Scientist: What surface does this nanobody cover on its target, a bacterial nucleotidyltransferase family protein?

The target is: MDAYPFDTRKLIELCRQHDVAKLSVFGSMVRGEATDESDIDLIVEFSKRKSLLALVALERQLSQALGRKVDLLTEAAISPYLRDRIMREVHVIYEA

The starting nanobody is: QVQLVETGGGLVQAGGSLRLSCATSGFTSRPLVQGWYRQAPGKERELVASIFIGGITNYADSVKGRFTISRDNAKNTISLEMNSLKPDDTAVYYCNIAEGINPPYENWGQGTQVTVSS

In silico complex, binder last:
Amino acid sequence: MDAYPFDTRKLIELCRQHDVAKLSVFGSMVRGEATDESDIDLIVEFSKRKSLLALVALERQLSQALGRKVDLLTEAAISPYLRDRIMREVHVIYEA
Amino acid sequence: QVQLVETGGGLVQAGGSLRLSCATSGFTSRPLVQGWYRQAPGKERELVASIFIGGITNYADSVKGRFTISRDNAKNTISLEMNSLKPDDTAVYYCNIAEGINPPYENWGQGTQVTVSS
Repeated sequence: MDAYPFDTRKLIELCRQHDVAKLSVFGSMVRGEATDESDIDLIVEFSKRKSLLALVALERQLSQALGRKVDLLTEAAISPYLRDRIMREVHVIYEA
Repeated sequence: QVQLVETGGGLVQAGGSLRLSCATSGFTSRPLVQGWYRQAPGKERELVASIFIGGITNYADSVKGRFTISRDNAKNTISLEMNSLKPDDTAVYYCNIAEGINPPYENWGQGTQVTVSS
């Protein structure tokens, strides 16, 4: 049994394969509002420049691997209106 | 340096109850996950119960409905309420925390012995 509500081994493998430098969780998983069916909200920082298509591909692969919908963002994609609120609750879960 | 001190173990008859406590210190950020583990003689250490940063709990099937994990982050403590104890629950119990998914847990306390007699 994994101590986490998601499969950490699959998540680490995908991060390594996709040049992820840092991955953080936010949203309901952090605020105590999540269930086993809740979406997983993630913020990614890559070690190399990545296209929007590469971001969407990683999001799909994470969703498939974890069996739950993953909403994957970069910090730049966060609405400036919401950025302060989101960044106050982020928790880093992976760093290369 | 993370430090972990488990207390509350002892000898109890089957059907009895115990409450374990874990004092934690030395971590640099909010724990991502906090958990209780146990190791019986001749077996590998196994996860018993965990709490994720947002409050989601997870329990081993063998303890569901009998054990309850709780935490008090202001006091840096983690507790395990154990009810309806069975001889198969006999083990050394350990707490641990993780601040991320990588690296893995590397520091363990001495643990606290729980012995359930028939």

Colleague: It covers the target's N-terminal loop, nearby helices around I12 and M29, and a strand beginning at H91. Numbering is sequential along each chain, with no antibody scheme. Every structure and effect on binding here is computed, not measured.

Scientist: What's the predicted binding outcome of G to L at position 100, in the binder's CDR3?

Colleague: A large reduction. The backbone of G100 hydrogen-bonds to target Y4, whereas the leucine variant has no reliable pose. A branched, greasy side chain may fit poorly here, but no contacts are available to confirm that.

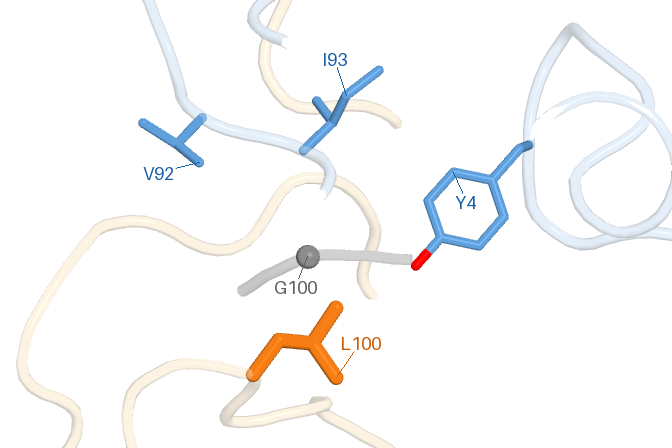
G to L at 100, laid onto the earlier pose near Y4, V92 and I93, with the old side chain gray, the new one orange and target residues blue. Dashes in these pictures mark polar contacts in a single prediction; only those that persist from model to model count as bonds in the text.

Scientist: With V to A at 33 and Q to M at 34, both in CDR1, is the variant expected to hold on as well as before?

Colleague: No, less well. V33 rests against target A3 and Y4, while the shorter alanine reaches only Y4, which binder A98 now also touches. Neither residue at 34 makes steady contact. Lost nonpolar packing is a plausible cause, though the replacements can't be separated.

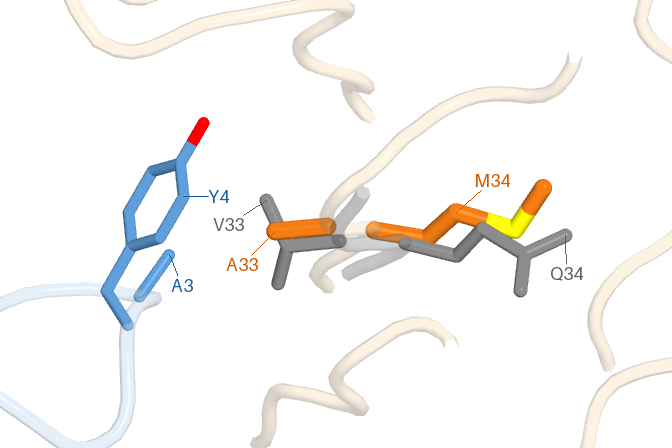
V to A at 33 and Q to M at 34, with target A3 and Y4.

Scientist: Is I to E at 53 with N to D at 58, in CDR2, a predicted improvement or regression against the incumbent, the best design so far?

Colleague: A large regression, with no dependable pose. I53 lies against target V30 and H91, and N58 touches M1 and hydrogen-bonds to the backbone of D2. Either new negative charge could be responsible, one on a largely nonpolar patch, the other beside an acidic residue.

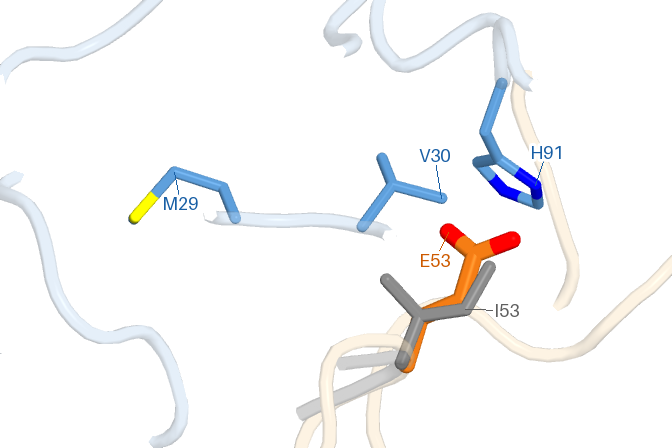
I to E at 53, laid onto the earlier pose near target M29, V30 and H91.

Scientist: Predict the consequence of E to L at 99, in CDR3, for target engagement.

Colleague: Probably weaker engagement. The backbone of E99 hydrogen-bonds to target H91, while leucine only grazes H91 and V92. Binder N102 gains a bond to the backbone of E95, but I53 loses V30. Since leucine has the same backbone groups, I infer that the loop settles differently.

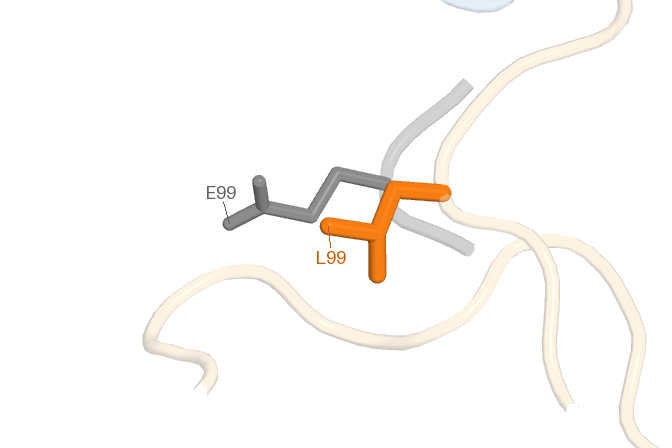
E to L at 99, with no target residue close enough to draw.

Scientist: What does the prediction give for V to I at 33 with G to K at 100?

Colleague: An improvement, so this becomes the incumbent. I33 keeps valine's contacts with target A3 and Y4. K100 gives up glycine's bond to Y4, but lies along V92 and I93 and forms a salt bridge with E95. Lysine's hydrocarbon stem and charged tip suit that stretch of strand, although neither replacement is tested alone.

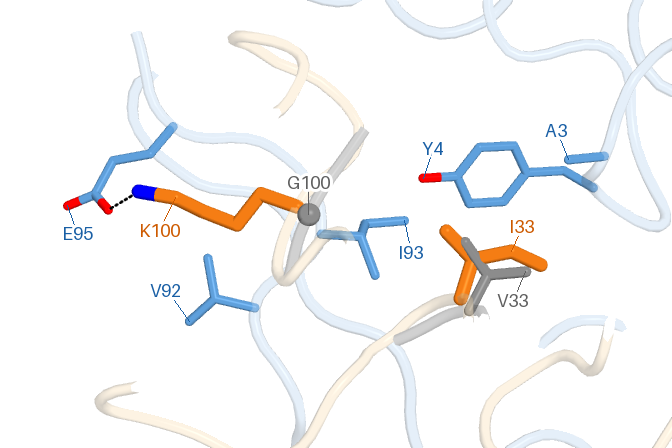
G to K at 100 and V to I at 33, with target A3, Y4, V92, I93 and E95.

Scientist: Does the modelled grip survive P to F at 31, in CDR1, with I to A at 101, in CDR3?

Colleague: No, it is far weaker. I101 nestles among target Y4, T8, L11, I12 and Y94. Alanine retains only T8 and I12, plus the backbone bond to I93. F31 merely brushes H91, where proline made no steady contact. The pose shifts, taking binder L32 and I33 off Y4 and bringing CDR2 against I40, L66 and R68. An underfilled pocket could explain this, as could losing proline's rigidity.

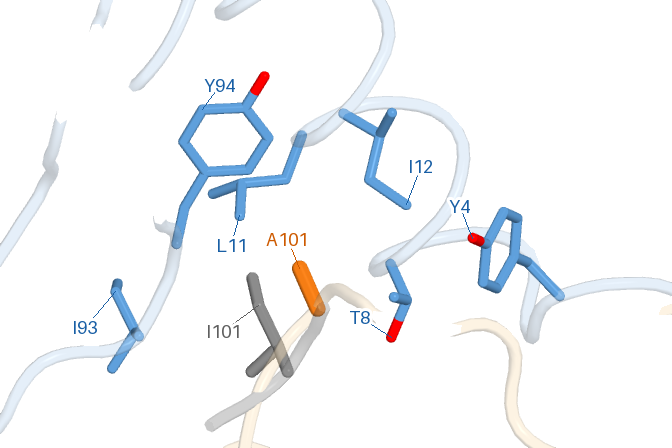
I to A at 101, with target Y4, T8, L11, I12, I93 and Y94.

Scientist: Is K to I at 100 modelled as a step forward or back?

Colleague: A long step back, and the pose becomes uncertain. Isoleucine cannot reproduce lysine's salt bridge with target E95. That can't be the whole explanation, since glycine manages without one. As with leucine, a branched nonpolar side chain seems hard to accommodate.

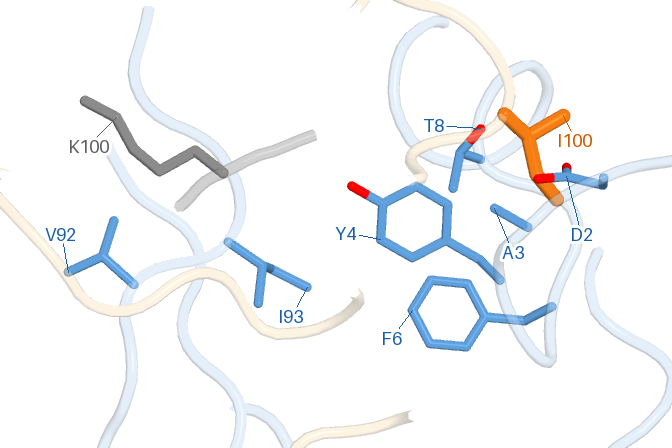
K to I at 100, laid onto the earlier pose near target D2, A3, Y4, F6, T8, V92 and I93.

Scientist: How should S to L at 50, in CDR2, with K to Y at 100 affect engagement?

Colleague: It probably becomes much weaker, with no trustworthy pose. S50 sits against target A3 and hydrogen-bonds to its backbone. Leucine is larger and has no hydroxyl, while tyrosine lacks the charge that pairs with E95. Either change might be enough.

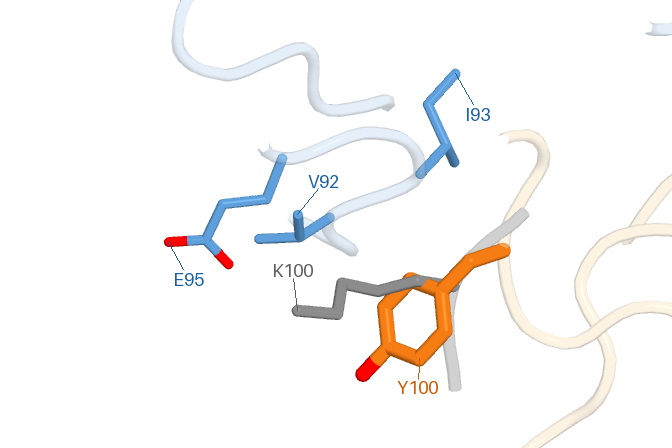
K to Y at 100, with target V92, I93 and E95.

Scientist: What's the computed outcome of S to Q at 50 on its own?

Colleague: A large reduction, again without a settled pose. Glutamine can donate hydrogen bonds, so polarity alone seems insufficient. Its length may not fit where serine meets the backbone of target A3.

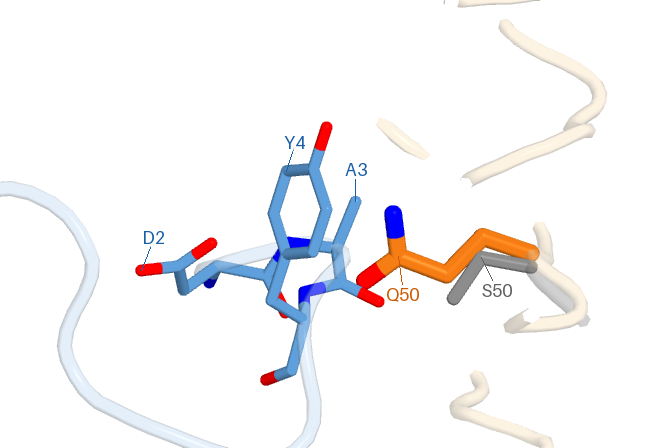
S to Q at 50, laid onto the earlier pose near target D2, A3 and Y4.

Scientist: With R to Y at 30, in CDR1, and G to T at 54, in CDR2, is the predicted hold maintained?

Colleague: No, it is much poorer. R30 only skims target H91, whereas Y30 touches V30 and makes a backbone hydrogen bond to H91. However, G54's backbone bonds to M29 and G32 give way to simple packing of threonine on M29, and binder I56 loses M29. Glycine may permit a close approach that threonine obstructs, though the pair leaves the cause open.

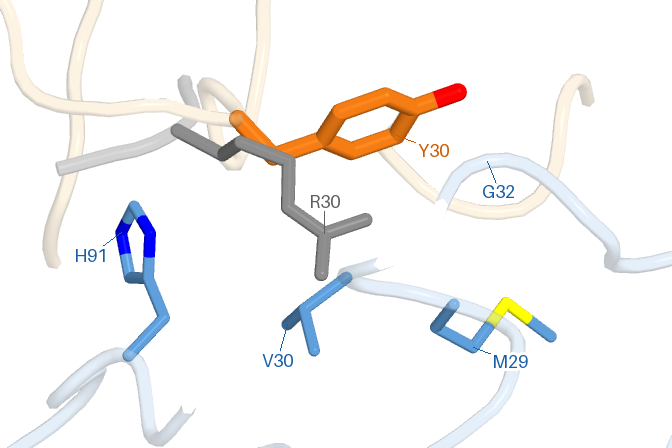
R to Y at 30, with the old binder laid onto the new pose near target M29, V30, G32 and H91.

Scientist: In predicted binding, does A to V at 98 with N to Y at 102, both in CDR3, beat the incumbent or trail it?

Colleague: It trails by a wide margin. V98 presses on target Y4, which alanine hardly reaches. Y102 keeps asparagine's contacts with I12 and Y94, adding a hydrogen bond to R16 and backbone bonds to I93 and E95. Binder I101 trades Y94 for F6. These mostly richer contacts don't explain the loss.

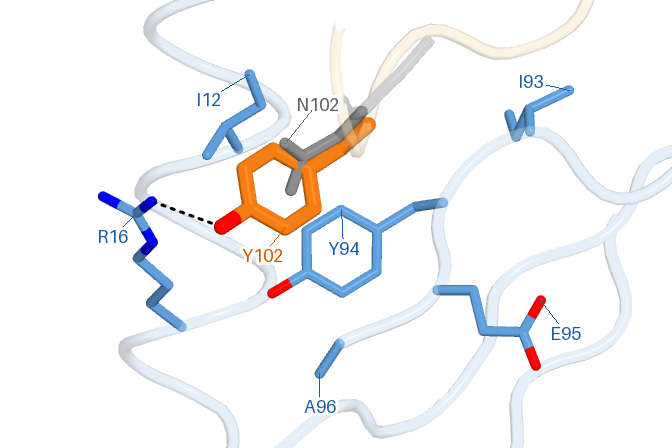
N to Y at 102, with target I12, R16, I93, Y94, E95 and A96.

Scientist: What do you predict for engagement with I to M at 53 and I to V at 101?

Colleague: Probably much weaker engagement. M53 still meets target V30 and H91. V101 keeps isoleucine's partners and adds F6, and the backbone of binder K100 gains a bond to Y4. Nothing in those contacts accounts for the drop.

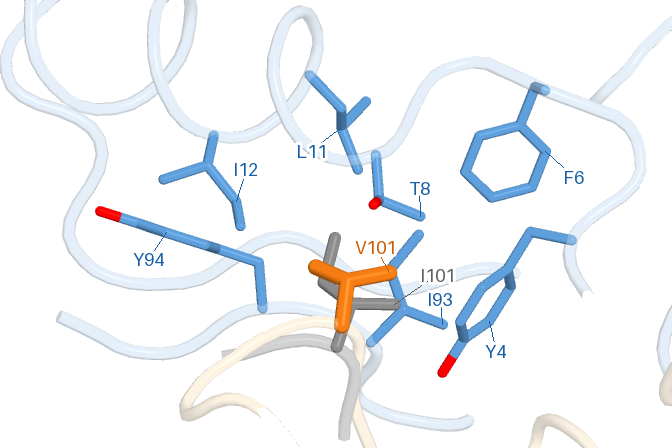
I to V at 101, with target Y4, F6, T8, L11, I12, I93 and Y94.

Scientist: And the predicted outcome of I to V at 101 alone?

Colleague: No meaningful shift, so the incumbent stays. Valine loses target L11 but keeps Y4, T8, I12, Y94 and the backbone bond to I93. The pocket apparently tolerates one carbon fewer. That points to methionine at 53, alone or in combination, as the previous variant's problem, perhaps because it is more flexible than isoleucine.

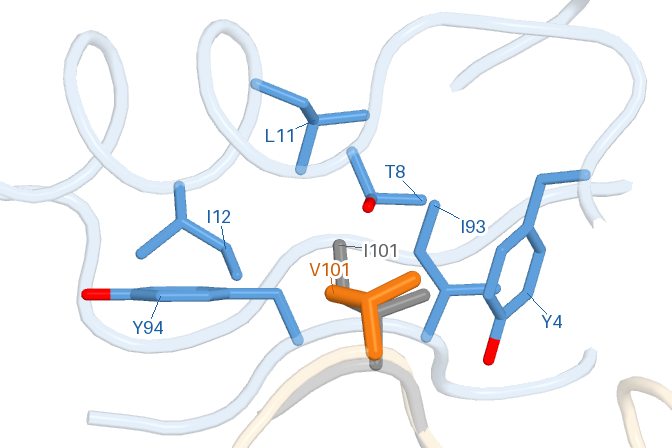
I to V at 101, with target Y4, T8, L11, I12, I93 and Y94.

Scientist: Is R to Y at 30 by itself expected to hold the target as well?

Colleague: No, far less well. Tyrosine again gains a backbone hydrogen bond to target H91, which arginine scarcely contacts, so the contacts offer no explanation. This replacement is costly even with G54 intact, which means the earlier pair can't establish that threonine is harmful.

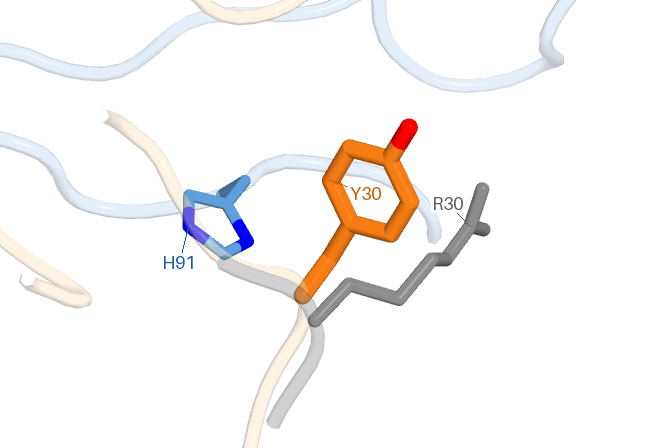
R to Y at 30, with the old binder laid onto the new pose near target H91.

Scientist: Is S to D at 50 a computed improvement or regression?

Colleague: A large regression, with no credible pose. Aspartate lacks the hydroxyl serine offers the backbone of target A3, and brings negative charge near D2. Together with glutamine and leucine, it suggests a tight site suited to a small hydrogen-bonding residue.

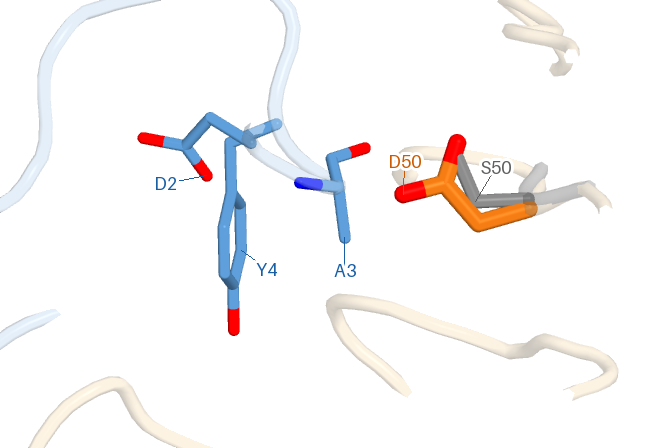
S to D at 50, laid onto the earlier pose near target D2, A3 and Y4.

Scientist: Forecast engagement for N to L at 58 with Y to F at 59, both in CDR2.

Colleague: Probably no change. L58 exchanges asparagine's contact with target M1 and bond to D2 for packing against Y4, while F59 loses tyrosine's faint touch on M1. The new nonpolar contact may offset the lost bond. Neither replacement is carried forward.

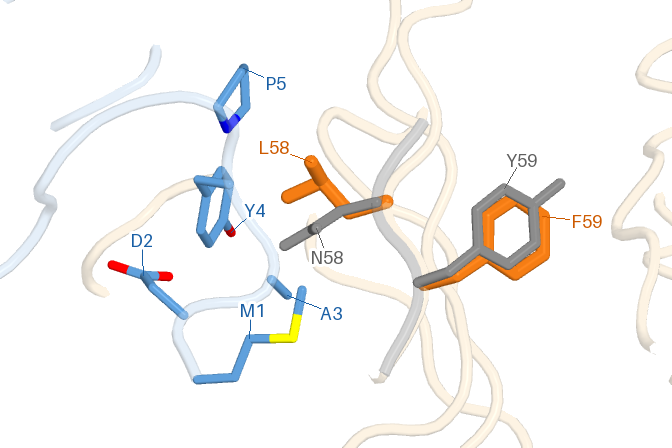
N to L at 58 and Y to F at 59, with target M1, D2, A3, Y4 and P5.

Scientist: What's the modelled binding outcome of N to W at 102?

Colleague: An improvement, making this the incumbent. Tryptophan keeps target I12 and Y94, extends to R16, and forms backbone bonds with I93 and E95. Binder P103 now touches E95, and I101 swaps Y94 for F6. The broad ring plausibly bridges helix and strand while the backbones pair. Tyrosine makes similar contacts, which casts suspicion on its companion V98, though the two rings could simply fit differently.

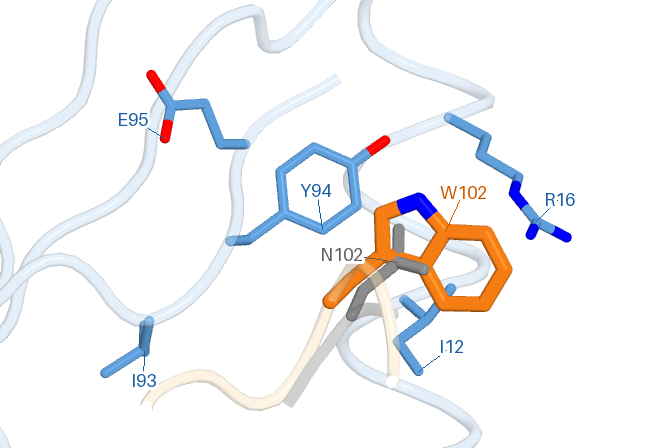
N to W at 102, with target I12, R16, I93, Y94 and E95.

Scientist: Does the variant with Y to S at 59 keep its predicted hold?

Colleague: Yes, about as well, and the incumbent stands. Both side chains make only glancing contact with target M1, so the ring seems to contribute little.

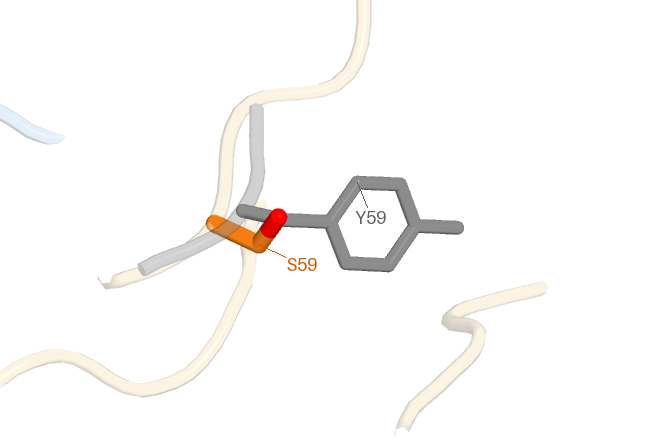
Y to S at 59, with no target residue close enough to draw.

Scientist: Which design comes out best overall?

Colleague: The one carrying V to I at 33, G to K at 100 and N to W at 102. It is predicted to bind far better than the start, with a confidently modelled interface.

Its sequence is: QVQLVETGGGLVQAGGSLRLSCATSGFTSRPLIQGWYRQAPGKERELVASIFIGGITNYADSVKGRFTISRDNAKNTISLEMNSLKPDDTAVYYCNIAEKIWPPYENWGQGTQVTVSS

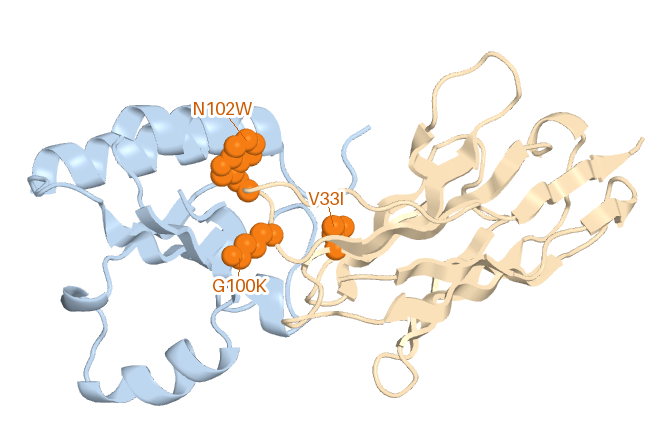
The whole final complex, with the target pale blue, the binder pale orange and side chains differing from the start as orange spheres.

Scientist: So what does this target want from a binder?

Colleague: The predictions favor a CDR3 that hydrogen-bonds through its backbone to the target's H91 to E95 strand. That goes with glutamate at 99, lysine at 100 reaching E95, isoleucine or valine at 101 in the nonpolar pocket, and tryptophan at 102 against I12, R16 and Y94. Over the target's N-terminal loop, the best design has nonpolar L32, I33, L47 and F52, with a small serine at 50. Around target M29 and V30, it keeps I53, I56 and the backbone bonds of G54. Position 59 looks permissive, and 58 may accept leucine.

The predictions argue against larger or charged residues at 50, branched nonpolar ones at 100, leucine at 99 and tyrosine at 30. Alanine at 33 or 101, glutamate or methionine at 53, and valine at 98 are suspect only from paired replacements. Extra contacts alone are no guarantee of better predicted binding.